Engineer: A leucine in a short loop between two helices marks this site on a phage tail assembly protein. The target sequence is MNPMQPDPAANDSQADASAAAAIAAPDHDDPATHTLDTPLVRGNQTITSITLRKPKSGELRGVSLSDLVSLDVVALSKVLPRISSPMLTEADVAAIDPADLVQLGGIFAGFLMPKAVKSRLASQTA

The starting antibody Fv, numbered sequentially along each chain, is VH: EVQLVESGGGLVQPGGSLRLSCAASGFIFSIANMSWVRQAPGKGPEWVANITFILDMTHYVDSVKGRFTISRDNAKNSLYLQMNSLRAEDTAVYYCARLKMHYKAFEYWGQGTLVTVSS VL: DIQMTQSPSSLSASVGDRVTVTCRASEFIDFRLNWYQQKPGKAPKVLIYAADNLQSGVPSRFSGSGSGTDFTLTISSLQPEDFATYYCQQDYDHPWTFGQGTKLEIK

Co-folded model of the target and the binder:
Amino acid sequence: MNPMQPDPAANDSQADASAAAAIAAPDHDDPATHTLDTPLVRGNQTITSITLRKPKSGELRGVSLSDLVSLDVVALSKVLPRISSPMLTEADVAAIDPADLVQLGGIFAGFLMPKAVKSRLASQTA
Amino acid sequence: EVQLVESGGGLVQPGGSLRLSCAASGFIFSIANMSWVRQAPGKGPEWVANITFILDMTHYVDSVKGRFTISRDNAKNSLYLQMNSLRAEDTAVYYCARLKMHYKAFEYWGQGTLVTVSS
Amino acid sequence: DIQMTQSPSSLSASVGDRVTVTCRASEFIDFRLNWYQQKPGKAPKVLIYAADNLQSGVPSRFSGSGSGTDFTLTISSLQPEDFATYYCQQDYDHPWTFGQGTKLEIK
């Protein structure tokens, strides 16, 4: 029922800076890769990095626009599997360390935000 | 050291207007989802309006639609609530709140600013 | 609109007691229930988010449970600083709504 475990303690400003950097990354239409701080183990496979690509509009189906623009955990759990390499399941997203999810969420948000907004954010994080 | 500081409250007559401001510090405002929440004397809190950082999407409680406008200025790290056509039932302490990343819980709250609508 | 009904409206308890407060939603809200503590003259403070996740910096004596329509906040051993008003709040659908509150008083 709860797709996410407890938030990392006492690192809100670090998490904000990391998310902002991911959003502001150059080449925002290109796939972006995040190396997991906490590798994801499933079966006999260990996933050490995840590449996200820009979603097509059909890949946002079944998720409310309100949840998408909020970066809500339910929206991430449904969309990240559709755009990730290696392909993730919803259960995999639920098992991702919260610090890694902040990075992946930032990459995804970067695909949704206008260039002008990203440019301003880049100057704040530089 | 997240800080949210509201201002702009006061006494106003019915039909009047006020503009509330919330100055944010200690976090990156431009990636935060923000709300206004009010609390009438002796009552529980009532969510008023929300604005997202992606696309500045807004939602309002029905009782304020068409009268109140939430907005943000990321360059000034500020959230605003323009309140027009004020009514006695709008009398409350108004809080600025930051939503938790990936959730919609109100993680941080300001101290509030009192709005009194009275003839 | 989704109505949130808290029970009881108030209760008296002693330091060291185990206390439960319940919250019922008028319709299904999945896990989208948050708990707040408010002391007089202060803003609310989040304790529990998404039904059962403890907010950073909140003592482990606080816990949340439930899903769907019925939710519970538990304080396992009351401390003097826990006497306050507690609110539940749903974020499943707009408008996001709060319960009427449960006032916890010292016995």

Analyst: That leucine is target L71, which lies among nonpolar side chains, with acidic residues nearby. All the structures and binding effects here come from computation, not measurement.

Engineer: What do heavy S30I and light H94K do as a first step?

Analyst: The design is predicted to bind more tightly and becomes the running best. In CDR-H1, position 30 trades a hydrogen bond to target Q124 for packing against target R120 and L121. In CDR-L3, K94 hydrogen-bonds to target S66, which histidine only grazes. Either edit could be responsible.

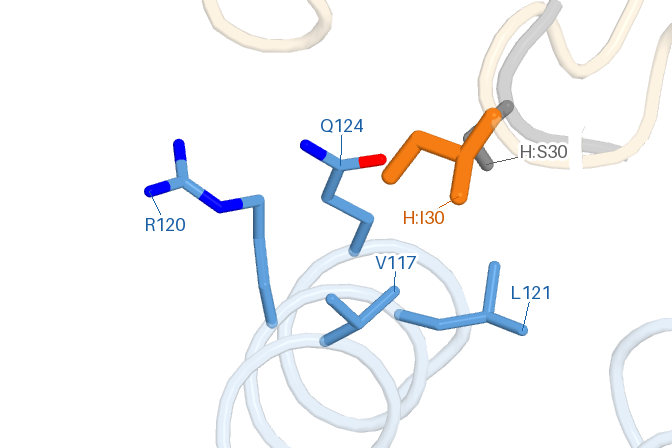
Heavy S30I beside target R120, L121 and Q124, with the old side chain gray, the new one orange and target residues blue. Only one of the repeated predictions is pictured each time, with dashes for its possible hydrogen bonds; only those that persist from model to model count as bonds in the text.

Engineer: Next, heavy F53Y and I54V with light D52S?

Analyst: The modelled interaction gets weaker, so they are dropped. In CDR-H2, Y53 exchanges target A109 for I23, while the shorter V54 loses target L71 and A109. Light position 52 makes no steady contact either way. A hydroxyl may suit this nonpolar patch poorly.

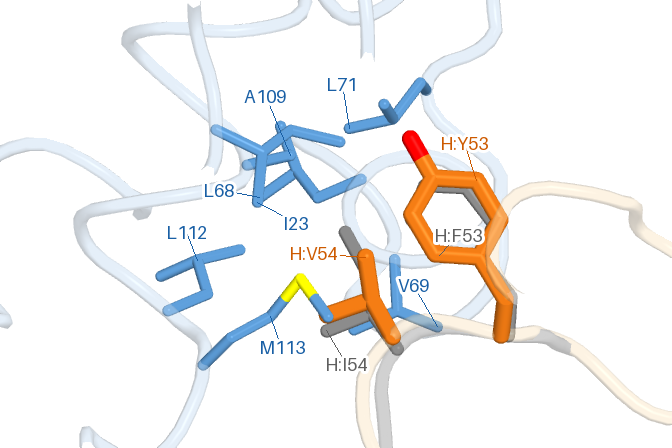
Heavy F53Y and I54V near target I23, L71, A109 and M113.

Engineer: And heavy Y103A and E107D with light F31T?

Analyst: This version is predicted to bind far more weakly and is set aside. Heavy A103 loses tyrosine's packing on target V73, and light T31 loses phenylalanine's on target P3 and V74. Heavy D107 still puts a negative charge near target D12. Removing two rings plausibly leaves nonpolar surface uncovered.

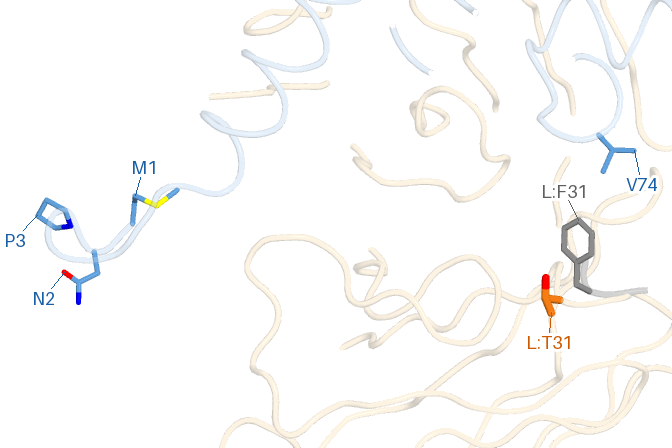
Light F31T near target P3 and V74.

Engineer: How about heavy F53L and I54V with light R32S?

Analyst: The modelled interaction gets much weaker, and the running best stands. Heavy L53 keeps target L71 but misses A109 and M113. Heavy V54 loses target L71, though it gains a backbone hydrogen bond to V69. Light S32 gives up arginine's salt bridge to target D72, so both packing and charge pairing may matter.

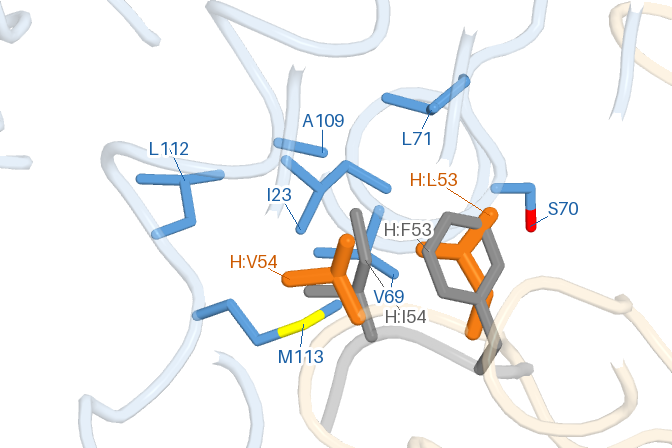
Heavy F53L and I54V near target V69, L71, A109 and M113.

Engineer: What comes of heavy H59Y and R98N?

Analyst: The pair is predicted to bind much more weakly and is discarded. Y59 rests against target S66, but neutral N98 forfeits the salt bridge to target D16. That lost charge pair is a likely cause, although several CDR-H2 contacts also disappear.

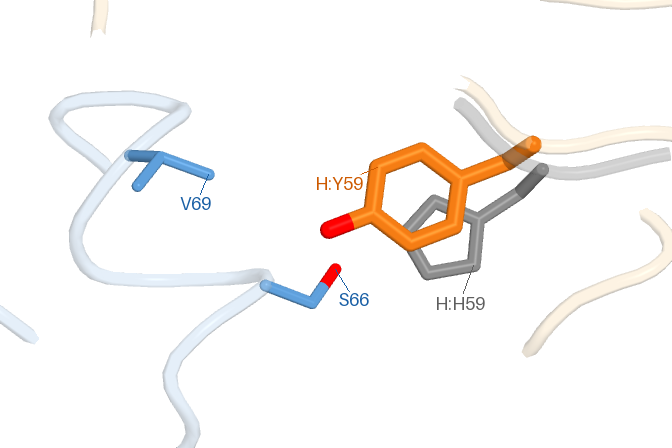
Heavy H59Y beside target S66 and V69.

Engineer: Now heavy I54V with light Y49H?

Analyst: The modelled interaction is essentially unchanged, and neither edit is kept. Heavy V54 loses target L71 and A109 but holds V69, L112 and M113. Light position 49, in the framework, loses only a glancing contact with target P6. Valine seems tolerable, which points to its companion edits in the earlier losses.

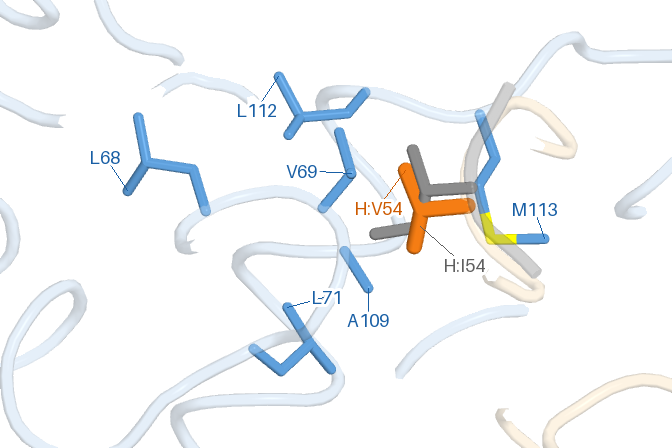
Heavy I54V among target V69, L71, A109, L112 and M113.

Engineer: What about heavy I30D and H102F with light S56Y?

Analyst: Together they are predicted to bind more tightly, giving a new running best. Heavy D30 forms a salt bridge with target R120 and a hydrogen bond to Q124. In CDR-H3, F102 keeps histidine's contacts and adds packing on target V73 and L76, a nonpolar pocket that should suit phenylalanine. In CDR-L2, Y56 lies against target D7 and P8, which serine scarcely reaches. The three share the credit.

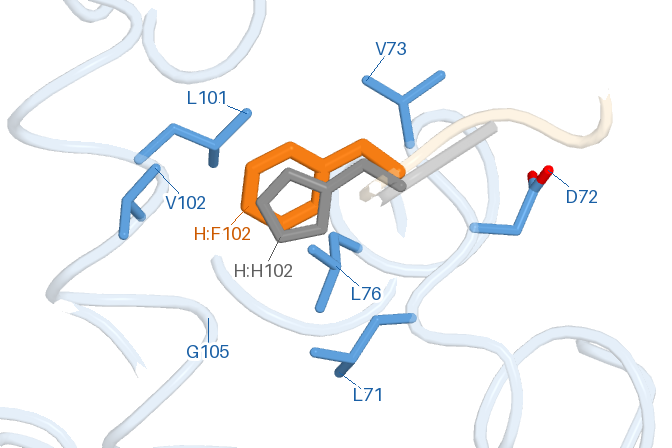
Heavy H102F among target L71, V73, L76, L101 and V102.

Engineer: Then heavy I28N, M101I and K104Y?

Analyst: The modelled interaction gets weaker, so none carries forward. N28 only brushes target D16, and the branched I101 loses methionine's packing on target A19 and V102. Y104 hydrogen-bonds to target D67 and S70, but that may not repay lysine's salt bridges to target D67 and D72.

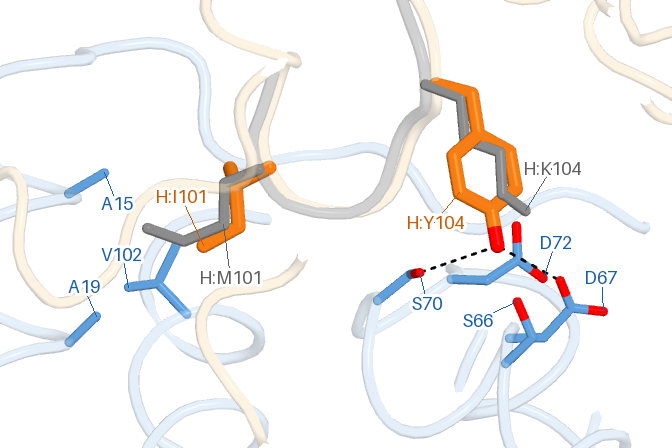
Heavy M101I and K104Y near target A19, D67, S70, D72 and V102.

Engineer: Where do heavy E107Y and light F31Y leave things?

Analyst: Predicted binding stays about level, and the running best remains. Heavy Y107 replaces a like-charge approach to target D12 with a hydrogen bond, but heavy Y108 loses its own bond to that aspartate. Light Y31 also loosens the contact with target V74. Gains and losses may cancel.

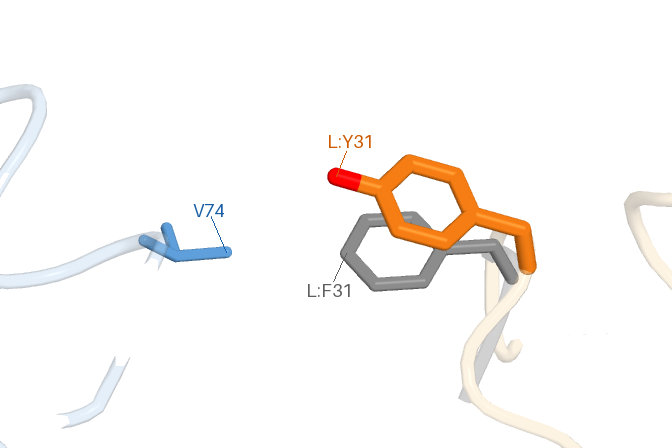
Light F31Y beside target V74.

Engineer: Suppose the edits are heavy F27Y and I54S with light Y56R?

Analyst: That design is predicted to bind far more weakly and is not retained. Of five nonpolar target partners, heavy S54 keeps only V69. Light R56 leaves target D7 and P8 for N11 and a salt bridge with D12, while heavy position 27 stays marginal. Serine is probably too small and polar, though the lost tyrosine may contribute.

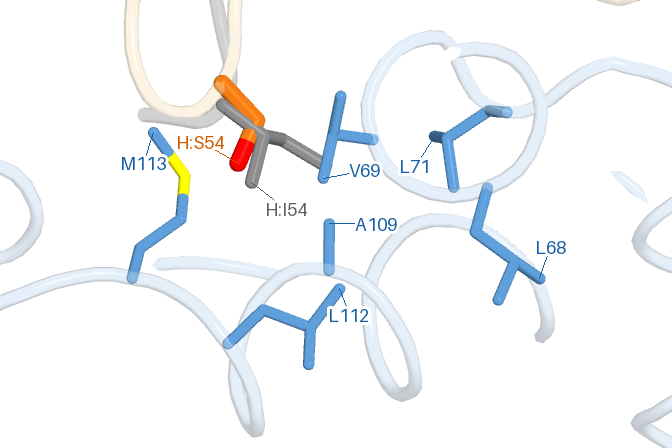
Heavy I54S near target V69, L71, A109, L112 and M113.

Engineer: And heavy D30I with E107A?

Analyst: The modelled interaction gets stronger, and this becomes the running best. I30 gives up the salt bridge but packs along target R120, L121 and Q124. A107 has no steady contact, yet removes the negative charge near target D12. Relieved repulsion could help, but the earlier step with tyrosine there brings no net gain, and neither edit appears alone.

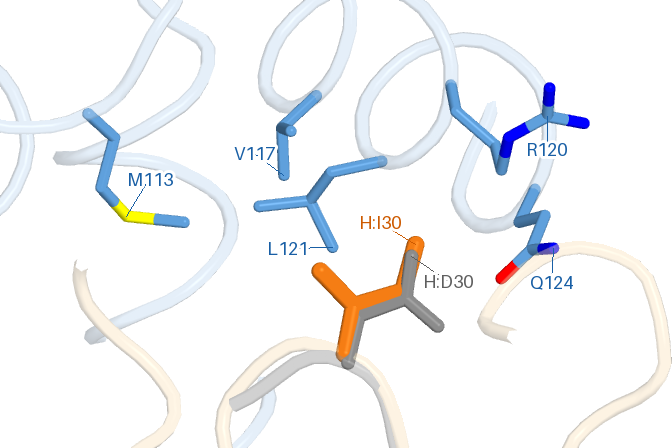
Heavy D30I beside target R120, L121 and Q124.

Engineer: How do heavy I28L and F53I fare?

Analyst: They are predicted to bind much more weakly and are left behind. L28 keeps target D16 but loses T125. I53, like leucine before it, touches target L71 without reaching A109 or M113, suggesting that a ring spans this patch better.

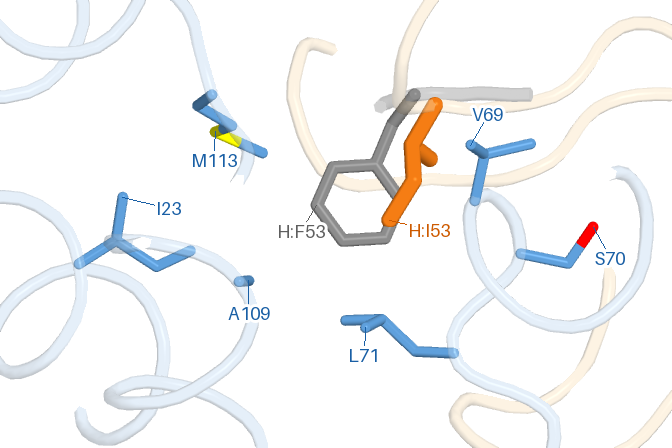
Heavy F53I near target L71, A109 and M113.

Engineer: What happens with heavy T52V and light Y56S?

Analyst: The modelled interaction gets far weaker, so the running best holds. Heavy V52 packs on target V69 and S70 as threonine does, although heavy I54 loses its backbone bond to V69. Light S56 surrenders tyrosine's packing across target Q5, D7, P8 and N11. That looks like the larger loss, but threonine's hydroxyl may matter too.

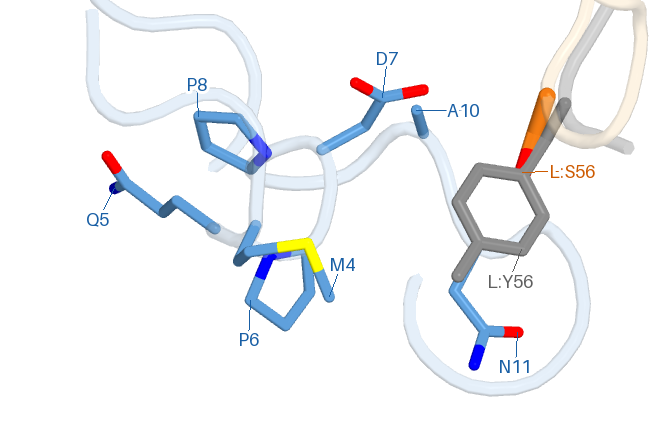
Light Y56S near target Q5, D7, P8 and N11.

Engineer: And heavy L55M with F102I?

Analyst: This pair is predicted to bind more weakly and is dropped. M55 contacts target V69 instead of P114. I102 keeps the backbone hydrogen bond to target V73 but no longer packs against it, so it may fill the pocket less completely.

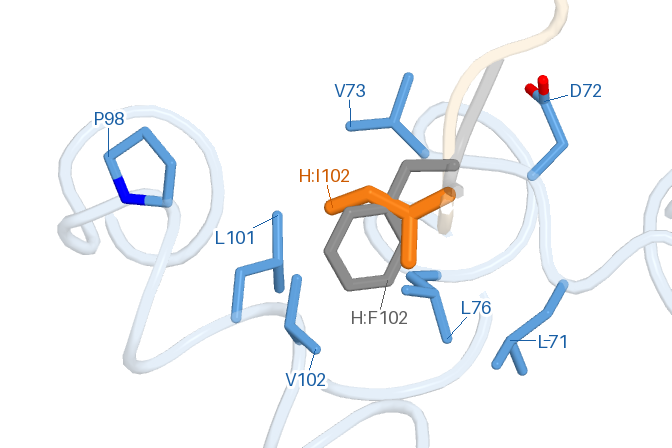
Heavy F102I among target L71, V73, L76, L101 and V102.

Engineer: Which design is best overall?

Analyst: The one carrying heavy S30I, H102F and E107A with light H94K and S56Y. It is predicted to bind far more tightly than the start, with a confidently modelled interface. Its sequence is VH: EVQLVESGGGLVQPGGSLRLSCAASGFIFIIANMSWVRQAPGKGPEWVANITFILDMTHYVDSVKGRFTISRDNAKNSLYLQMNSLRAEDTAVYYCARLKMFYKAFAYWGQGTLVTVSS VL: DIQMTQSPSSLSASVGDRVTVTCRASEFIDFRLNWYQQKPGKAPKVLIYAADNLQYGVPSRFSGSGSGTDFTLTISSLQPEDFATYYCQQDYDKPWTFGQGTKLEIK

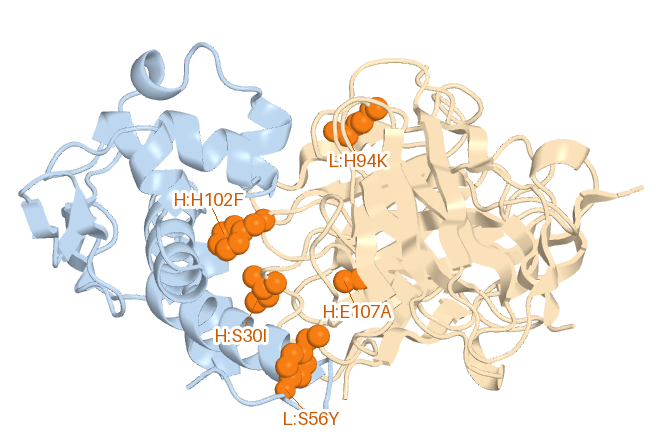
The final complex, with the target pale blue, the binder pale orange and side chains that differ from the start as orange spheres.

Engineer: So what does this target want from a binder?

Analyst: The predictions favor nonpolar coverage around target L71: phenylalanine at heavy 53 and 102, with isoleucine or perhaps valine at heavy 54. Further out, they favor isoleucine at heavy 30 against target L121, tyrosine at light 56 over target P8, and rings at heavy 103 and light 31 against target V73 and V74.

They also favor positive charges facing the target's aspartates: heavy R98 for D16, heavy K104 for D67 and D72, and light R32 for D72. Avoid neutralizing those charges, shrinking the rings, putting a small polar residue at heavy 54 and, more tentatively, leaving an acid at heavy 107. Because the edits come in groups, each single-position preference remains an inference.